Tuning a nanobody against an alphaproteobacterial acetyltransferase

Target acetyltransferase: MPIYALDGHKPEFDDRETNWIAPDATLIGRIRLGKGAGIWFGAVLRGDNEPIVIGADTNVQEHTVMHTDMGYPLTIGEGCTIGHRAMLHGCTIGNNSLIGIGAIVLNGARIGRNSLVGAGALVTEGKEFPDNSLIVGAPARAVRVLDEAAIEKLKASALHYVDNGARFRRGLEIV

Starting nanobody: DVQLQASGGGSVQAGGSLRLSCVASQNVYDFFWMGWYRQVPGSQRERVALIIDDFKDYAGSVEGRFTISRDNAKNSIYLQMNNLKPEDSAVYYCRAPLFSGYWGQGTQVTVSS

A model of the two together, with the target as the first chain:
């Protein structure tokens, strides 16, 4: 399992026994994982600069890449879903938000709580979106406010991934 | 848009203490993190301290001597700097989740040996 210290800084876990970390996920340096967080296959989290902080019960799906620049820590709240092949660089993601498949979120961008970033969206540097936003396009824009039913689906997605992470932690075997 | 103003710098003898303050100009929803950075003229900026909810991260050179804290009611963070050393002399900046590339004016801290 490629979990690395760099210059004496290593990934830290609030409750490692609750985490699912895929065998080929790569975690380097200044990373903090909250309780129940899951890191899926082929994800690369490079904490060699500003820290990467991931809140409780957040899932980081296959081949997501995370990095930072000086002055731009990467923070993701609790109960988030970070879709396959997302690229997150020095941004801030609010609680219960979903980052769609292949979306790109750049330095200084801020996604509010309970928000959905559509698949393939490009959130440019410094762009800010309020809570409860549906965010789409390249360059991305908010196109409407999500209702309670949509927000509950986002929360349910994250909870599903927590359960699935526990299943993988118990039942995954090399054959 | 969030504007941040750092203050509380000054001159102090080695071993002394200072307390820096940083206030946001407007109510900031969804502040996940705020932090202090510093720069010696001619050098690159470096992270000093970061606060994210209950999590605090410090540069190794200041750990045990500096303490970051937050007052959400006042949209403010503080940096308590104890046992100051000449190498702590720098301009100190505060930051929050926003992009501008602009670091602001900062506040000068000068520690005499």
């Amino acid at each position: 399992m490629p979990i690395y210290a760099l210059d004496g800084h290593k990934p830290e876990f609030d409750d490692r026994e609750t985490n699912w970390i895929a065998p080929d996920a790569t975690l380097i340096g200044r990373i903090r994982l909250g309780k129940g967080a899951g890191i899926w296959f082929g994800a690369v989290l490079r904490g060699d600069n500003e820290p990467i902080v991931i809140g409780a019960d957040t899932n980081v799906q296959e081949h997501t890449v995370m990095h930072t620049d000086m002055g731009y820590p990467l923070t993701i709240g609790e109960g988030c879903t970070i879709g396959h092949r997302a690229m997150l660089h020095g941004c801030t993601i609010g609680n219960n938000s979903l980052i769609g498949i292949g979306a790109i979120v750049l330095n200084g961008a801020r996604i509010g709580r309970n928000s959905l970033v559509g698949a393939g969206a490009l959130v440019t540097e410094g762009k800010e979106f309020p809570d409860n936003s549906l965010i789409v396009g390249a360059p991305a824009r908010a196109v409407r406010v999500l209702d309670e039913a949509a927000i509950e689906k986002l929360k349910a997605s994250a909870l599903h991934y927590v359960d699935n992470g526990a299943r993988f932690r118990r039942g995954l075997e090399i054959v | 848009d969030v504007q941040l103003q750092a203050s509380g710098g000054g001159s102090v003898q080695a071993g002394g203490s200072l307390r820096l303050s940083c206030v946001a100009s407007q109510n900031v929803y969804d502040f996940f993190w705020m932090g202090w950075y510093r720069q010696v003229p001619g050098s690159q900026r470096e992270r000093v301290a970061l606060i994210i909810d209950d999590f605090k991260d410090y540069a190794g050179s200041v750990e045990g001597r500096f303490t970051i804290s937050r007052d959400n009611a006042k949209n403010s963070i503080y940096l308590q700097m104890n046992n100051l050393k000449p190498e702590d002399s720098a301009v100190y900046y505060c930051r929050a989740p926003l992009f501008s590339g602009y670091w602001g004016q900062g506040t000068q801290v000068t520690v005499s040996s």

The site is mostly target loops, plus strand residues R32, V53 and T75. The binder's CDR2 lies over target P51, V53 and R30, CDR1 sits near T92, and CDR3 and framework residues meet the loop around G71. Numbering is sequential along each chain, not an antibody scheme. All structures and outcomes here are computed predictions, with no experimental check. Substitutions are always in the binder, and each design is built on the current lead and compared with it.

The first design is I52→V in CDR2, where isoleucine rests against target V53 and T75. Per the model, binding moves upward, and this becomes the current lead. Valine keeps both contacts, so the shorter branched side chain may simply fit these strands more comfortably.

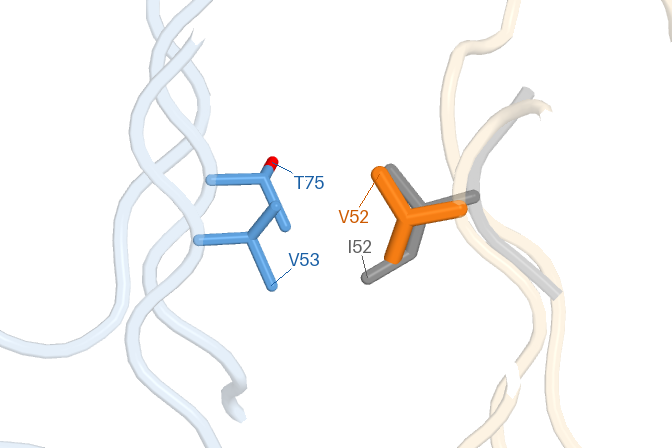
I52→V beside target V53 and T75, with the old side chain gray, the new one orange and target residues blue. In every panel, a dashed line is a polar contact in that particular model; some don't hold up in repeat predictions, and the text doesn't count them.

Next is F55→W, replacing a CDR2 ring that lies against target R32 and V53. In silico, this should raise affinity, and it is kept. Tryptophan retains those contacts, reaches target P51 and hydrogen-bonds to target E12, while binder D54 gains a salt bridge with target R32. The indole probably suits this partly polar patch by offering both a broad face and an NH donor.

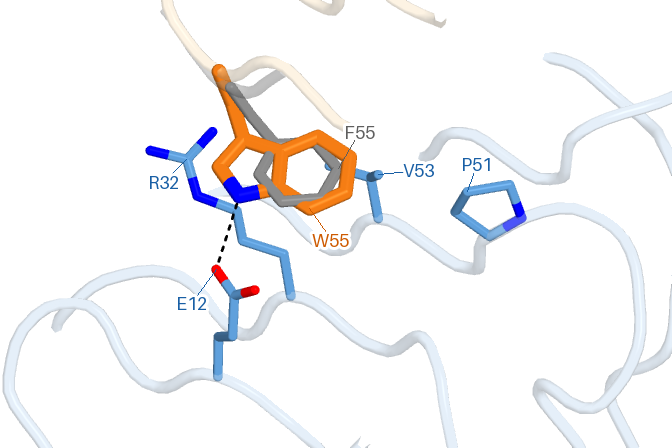
F55→W with target E12, R32, P51 and V53.

P97→R changes a CDR3 proline that only grazes target T92, R110 and E128. The model reports greatly impaired binding, so the lead stands. Arginine forms a salt bridge with target E128, but binder R45 loses contact with target M70. Proline may help shape the loop, at a value one exposed charge pair cannot repay.

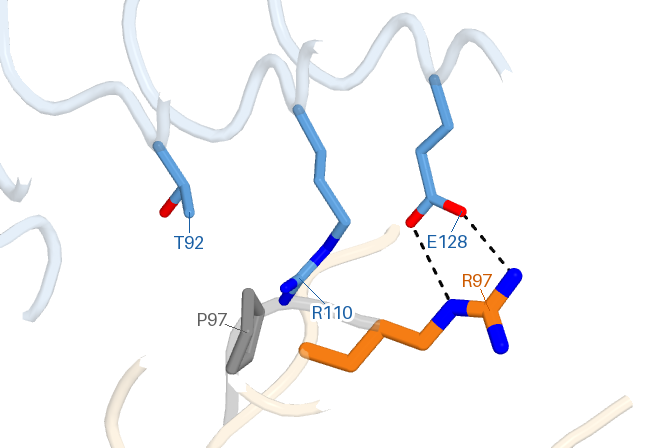
P97→R with target T92, R110 and E128.

W55→D replaces the indole spanning target E12, R32, P51 and V53. Predicted binding moves sharply downward, and tryptophan stays. Aspartate pairs with target R32, but the other contacts go, binder D54 loses its own bridge to that arginine, and the nanobody shifts. Covering this patch seems to matter more than matching one charge.

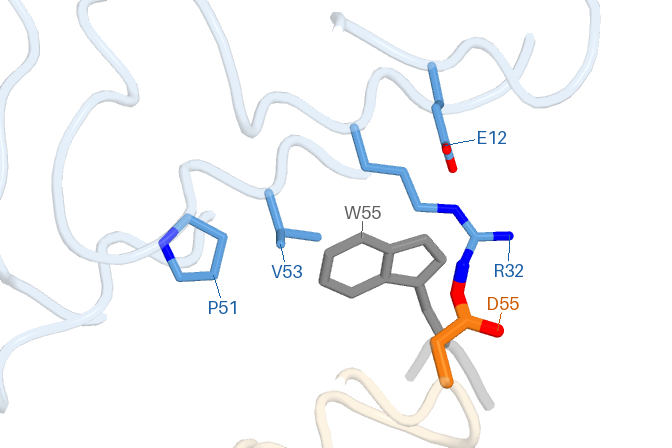
W55→D with target E12, R32, P51 and V53.

S100→G alters a CDR3 serine with no consistent target contact. In silico, affinity should be about the same, and the lead is unchanged. Glycine only brushes target Y72, so there is apparently little to gain or lose.

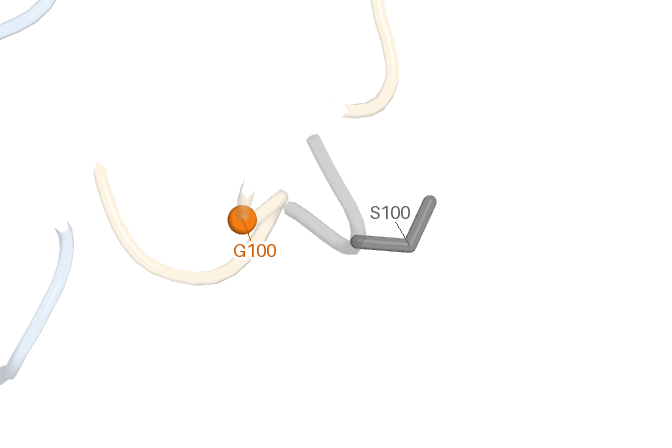
S100→G, with no target residue close enough to draw.

The next design combines V52→I, D57→S and P97→K. Binder V52 contacts target V53 and T75, binder D57 in CDR2 pairs with target R30 and touches P51, and the proline skims target T92, R110 and E128. The model's output is severely impaired binding, and the set is dropped. It cannot place the nanobody reliably, so there are no new contacts to interpret. Losing the salt bridge is a plausible cause, but no single substitution can be blamed.

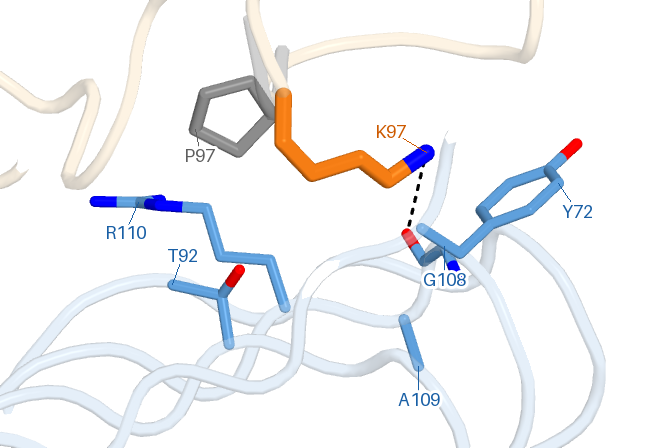
P97→K with target Y72, T92, G108, A109 and R110.

D57→R reverses the charge that pairs with target R30 beside P51. Per the model, binding moves downward, so aspartate stays. Arginine finds target E12 instead, while binder Y58 loses its backbone hydrogen bond to target R30, and binder R45 and R47 lose some packing. An acid here probably helps hold the target arginine against CDR2.

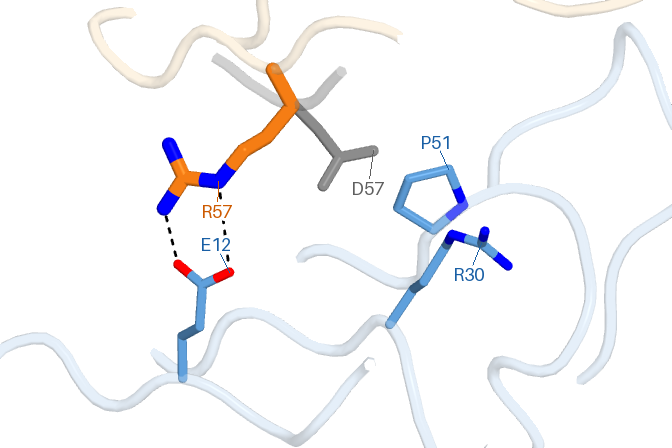
D57→R with target E12, R30 and P51.

F32→A removes a CDR1 ring lying across target G77, T92, I93 and G94. Computed affinity rises, making this the current lead. Alanine makes only glancing contact with target T75 and T92. The contacts do not explain the gain, though the ring may have been crowding the interface.

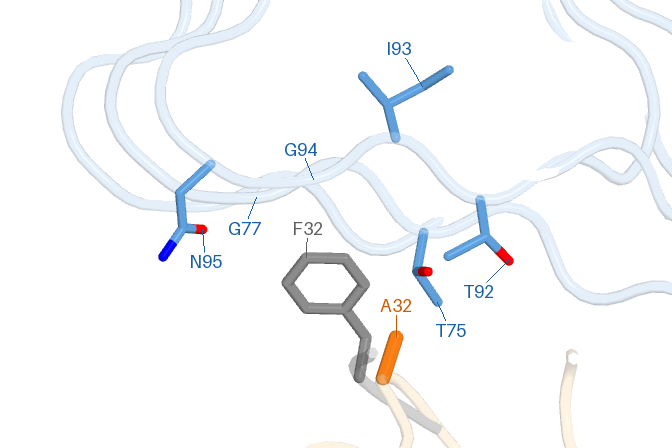
F32→A with target T75, G77, T92, I93, G94 and N95.

P97→R is tried on this lead, where proline lightly touches target T92 and E128. The model reports much weaker binding, and the substitution is dropped. Arginine contacts target T92 and R110, hydrogen-bonds to the G108 backbone and pairs with E128. However, binder W33 loses its hydrogen bond to target T92, and binder R47 and R95 lose packing, suggesting that the local gains cost fit elsewhere.

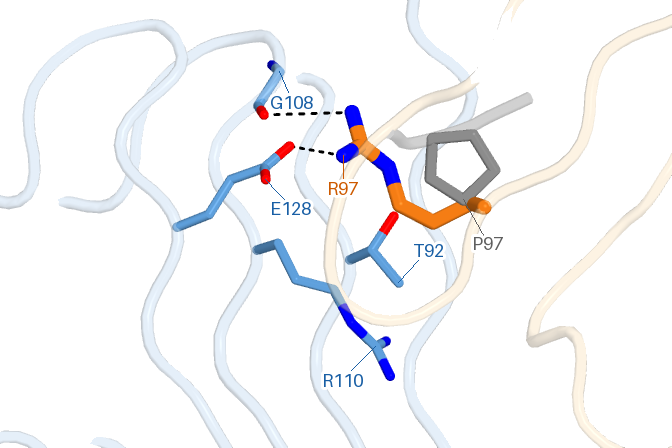
P97→R with target T92, G108, R110 and E128.

L98→G, F99→H and S100→G come together in CDR3. The leucine leans on target R110, while the other two have no stable contact in this lead. Modelled binding moves upward, and all three are carried forward. The binder G98 backbone hydrogen-bonds to target E128 and binder H99 meets target Y72, although binder R95 stops packing against target G71. A more flexible loop may settle better, but the individual contributions cannot be separated.

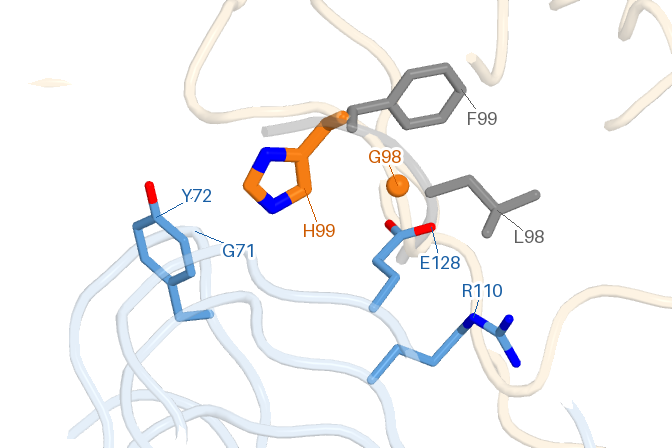
L98→G and F99→H with target G71, Y72, R110 and E128.

V52→Q and G101→S change the valine on target V53 and T75 and a CDR3 glycine just within reach of target Y72. In silico, the pair should lower affinity drastically, and neither is kept. No dependable binding arrangement emerges. A longer, polar glutamine may suit the snug valine site poorly, although it is not tested alone.

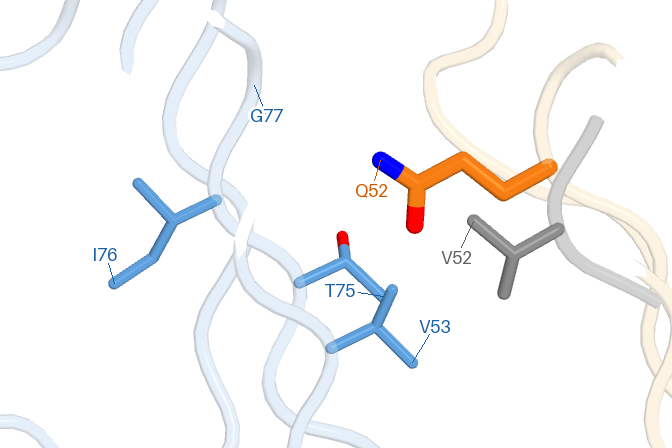
V52→Q with target V53, T75, I76 and G77.

P97→R now goes into the revised CDR3, where proline sits at the fringe of target T92, R110 and E128. The model's output is impaired binding, so the lead holds. Arginine pairs with target E128 but also lies close to positively charged R110, and the hydrogen bonds from binder W33 to target T92 and binder G98 to target E128 disappear. Repulsion and lost bonds probably outweigh the salt bridge.

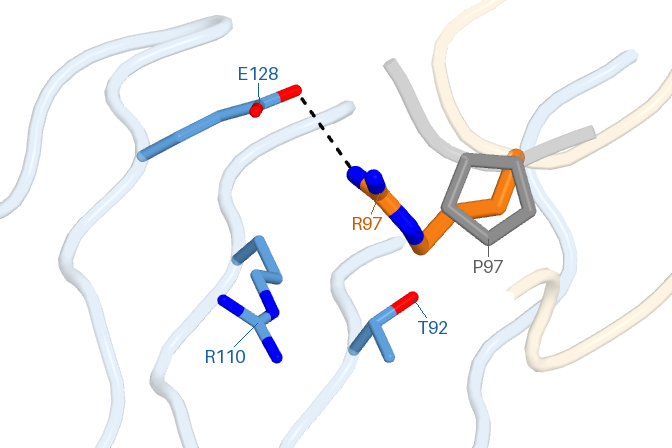
P97→R with target T92, R110 and E128.

P97→R is next paired with G101→L, replacing that same proline and the glycine that brushes target Y72. Per the model, binding moves upward, and the pair joins the current lead. Leucine packs against target Y72. Arginine contacts target T92, the G108 backbone and E128 without the close approach to R110, which now hydrogen-bonds to binder H99. The binder W33 and G98 hydrogen bonds are still lost. Since arginine alone sets this same lead back, leucine makes the difference, perhaps by anchoring the loop so that arginine fits. Whether leucine needs arginine is untested.

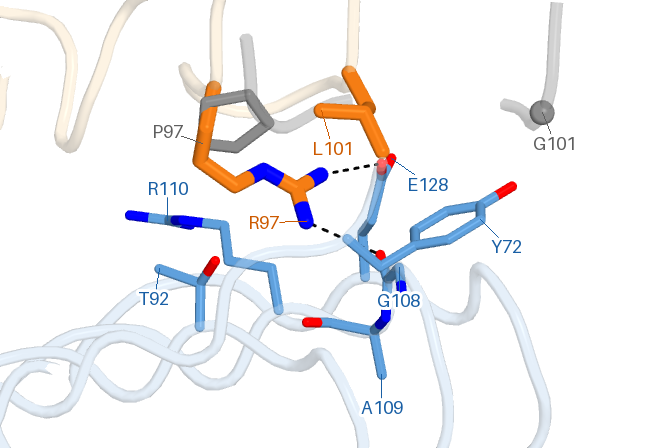
P97→R and G101→L with target Y72, T92, G108, A109, R110 and E128.

L101→F enlarges the side chain resting on target Y72. In silico, this should lower affinity, and leucine stays. Phenylalanine reaches target G108 as well, but binder Y37 loses packing against target E50 and G71, and binder R97 trades packing for a hydrogen bond at target T92. The larger ring may nudge the framework out of place.

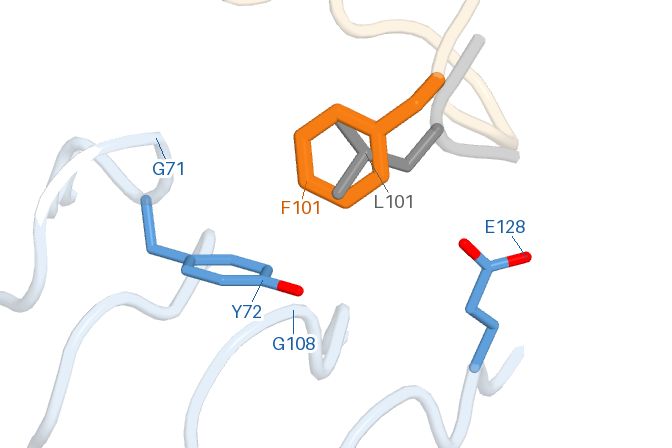
L101→F with target G71, Y72, G108 and E128.

W33→Y, Y58→V and G100→P span all three CDRs. The tryptophan covers target P73 and T75, the tyrosine's backbone bonds to target R30, and the glycine grazes target E128. The model reports greatly impaired binding, and none is retained. Binder Y33 keeps target P73 and bonds to the G71 backbone, but leaves T75. Valine scarcely reaches target R30, proline has no lasting contact, and binder H99 loses its bond to target R110. Reduced coverage, lost bonds and a stiffer CDR3 could each contribute.

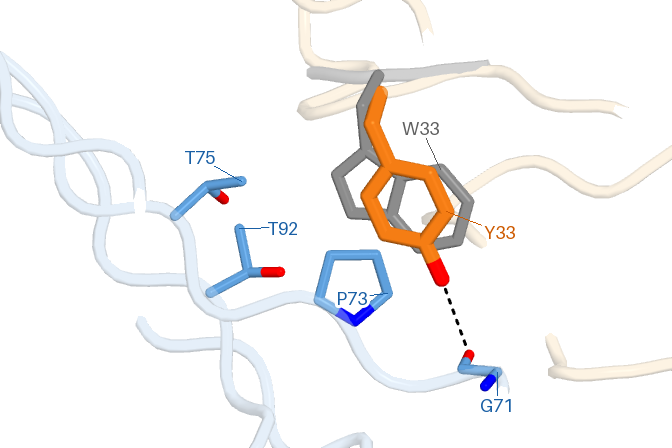
W33→Y with target G71, P73, T75 and T92.

A59→G trims a CDR2 alanine in faint contact with target R30. Predicted binding moves neither up nor down to any clear degree, so the lead stays. Glycine makes the same faint contact, suggesting that the methyl group matters little.

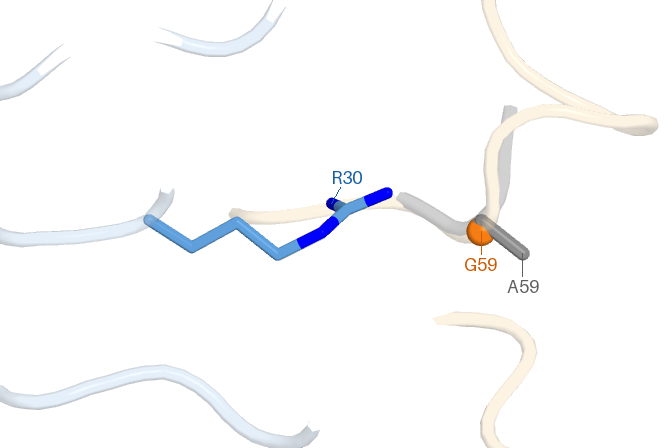
A59→G with target R30.

The best design overall carries F32→A, I52→V, F55→W, P97→R, L98→G, F99→H, S100→G and G101→L. It is predicted to bind far better than the starting nanobody, with a confidently modelled interface.

Final nanobody: DVQLQASGGGSVQAGGSLRLSCVASQNVYDFAWMGWYRQVPGSQRERVALIVDDWKDYAGSVEGRFTISRDNAKNSIYLQMNNLKPEDSAVYYCRARGHGLYWGQGTQVTVSS

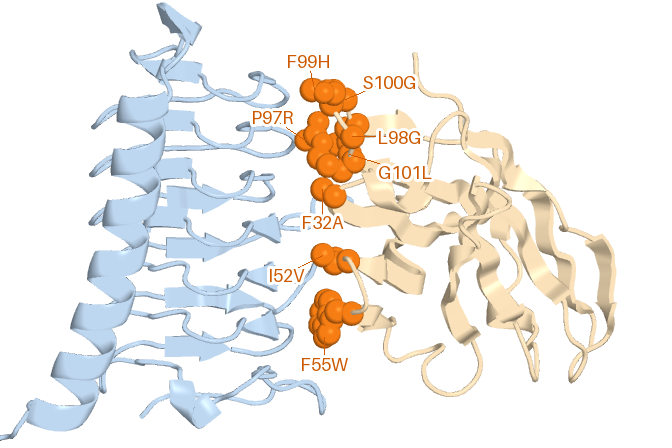
The final complex, with the target pale blue, the binder pale orange and side chains that differ from the start as orange spheres.

For this target, the predictions favor a closely fitted nonpolar center with polar contacts around it. Binder W33, L50 and a compact V52 cover target P51, V53, P73 and T75, while position 55 does best with a large aromatic that can donate a hydrogen bond to target E12. An acid at binder 57 complements target R30. Framework Y37 and R47 engage target E50, and binder R95 bonds to the target G71 backbone, though these three and L50 are never varied.

In CDR3, the predictions favor leucine at 101 against target Y72, along with the glycine, histidine, glycine stretch at 98 to 100. Arginine at 97, facing target E128, appears in an improved design only alongside that leucine. They argue against phenylalanine at binder 32 or 101, a small acid at 55, a positive charge at 57, and any new salt bridge that costs the fit around it.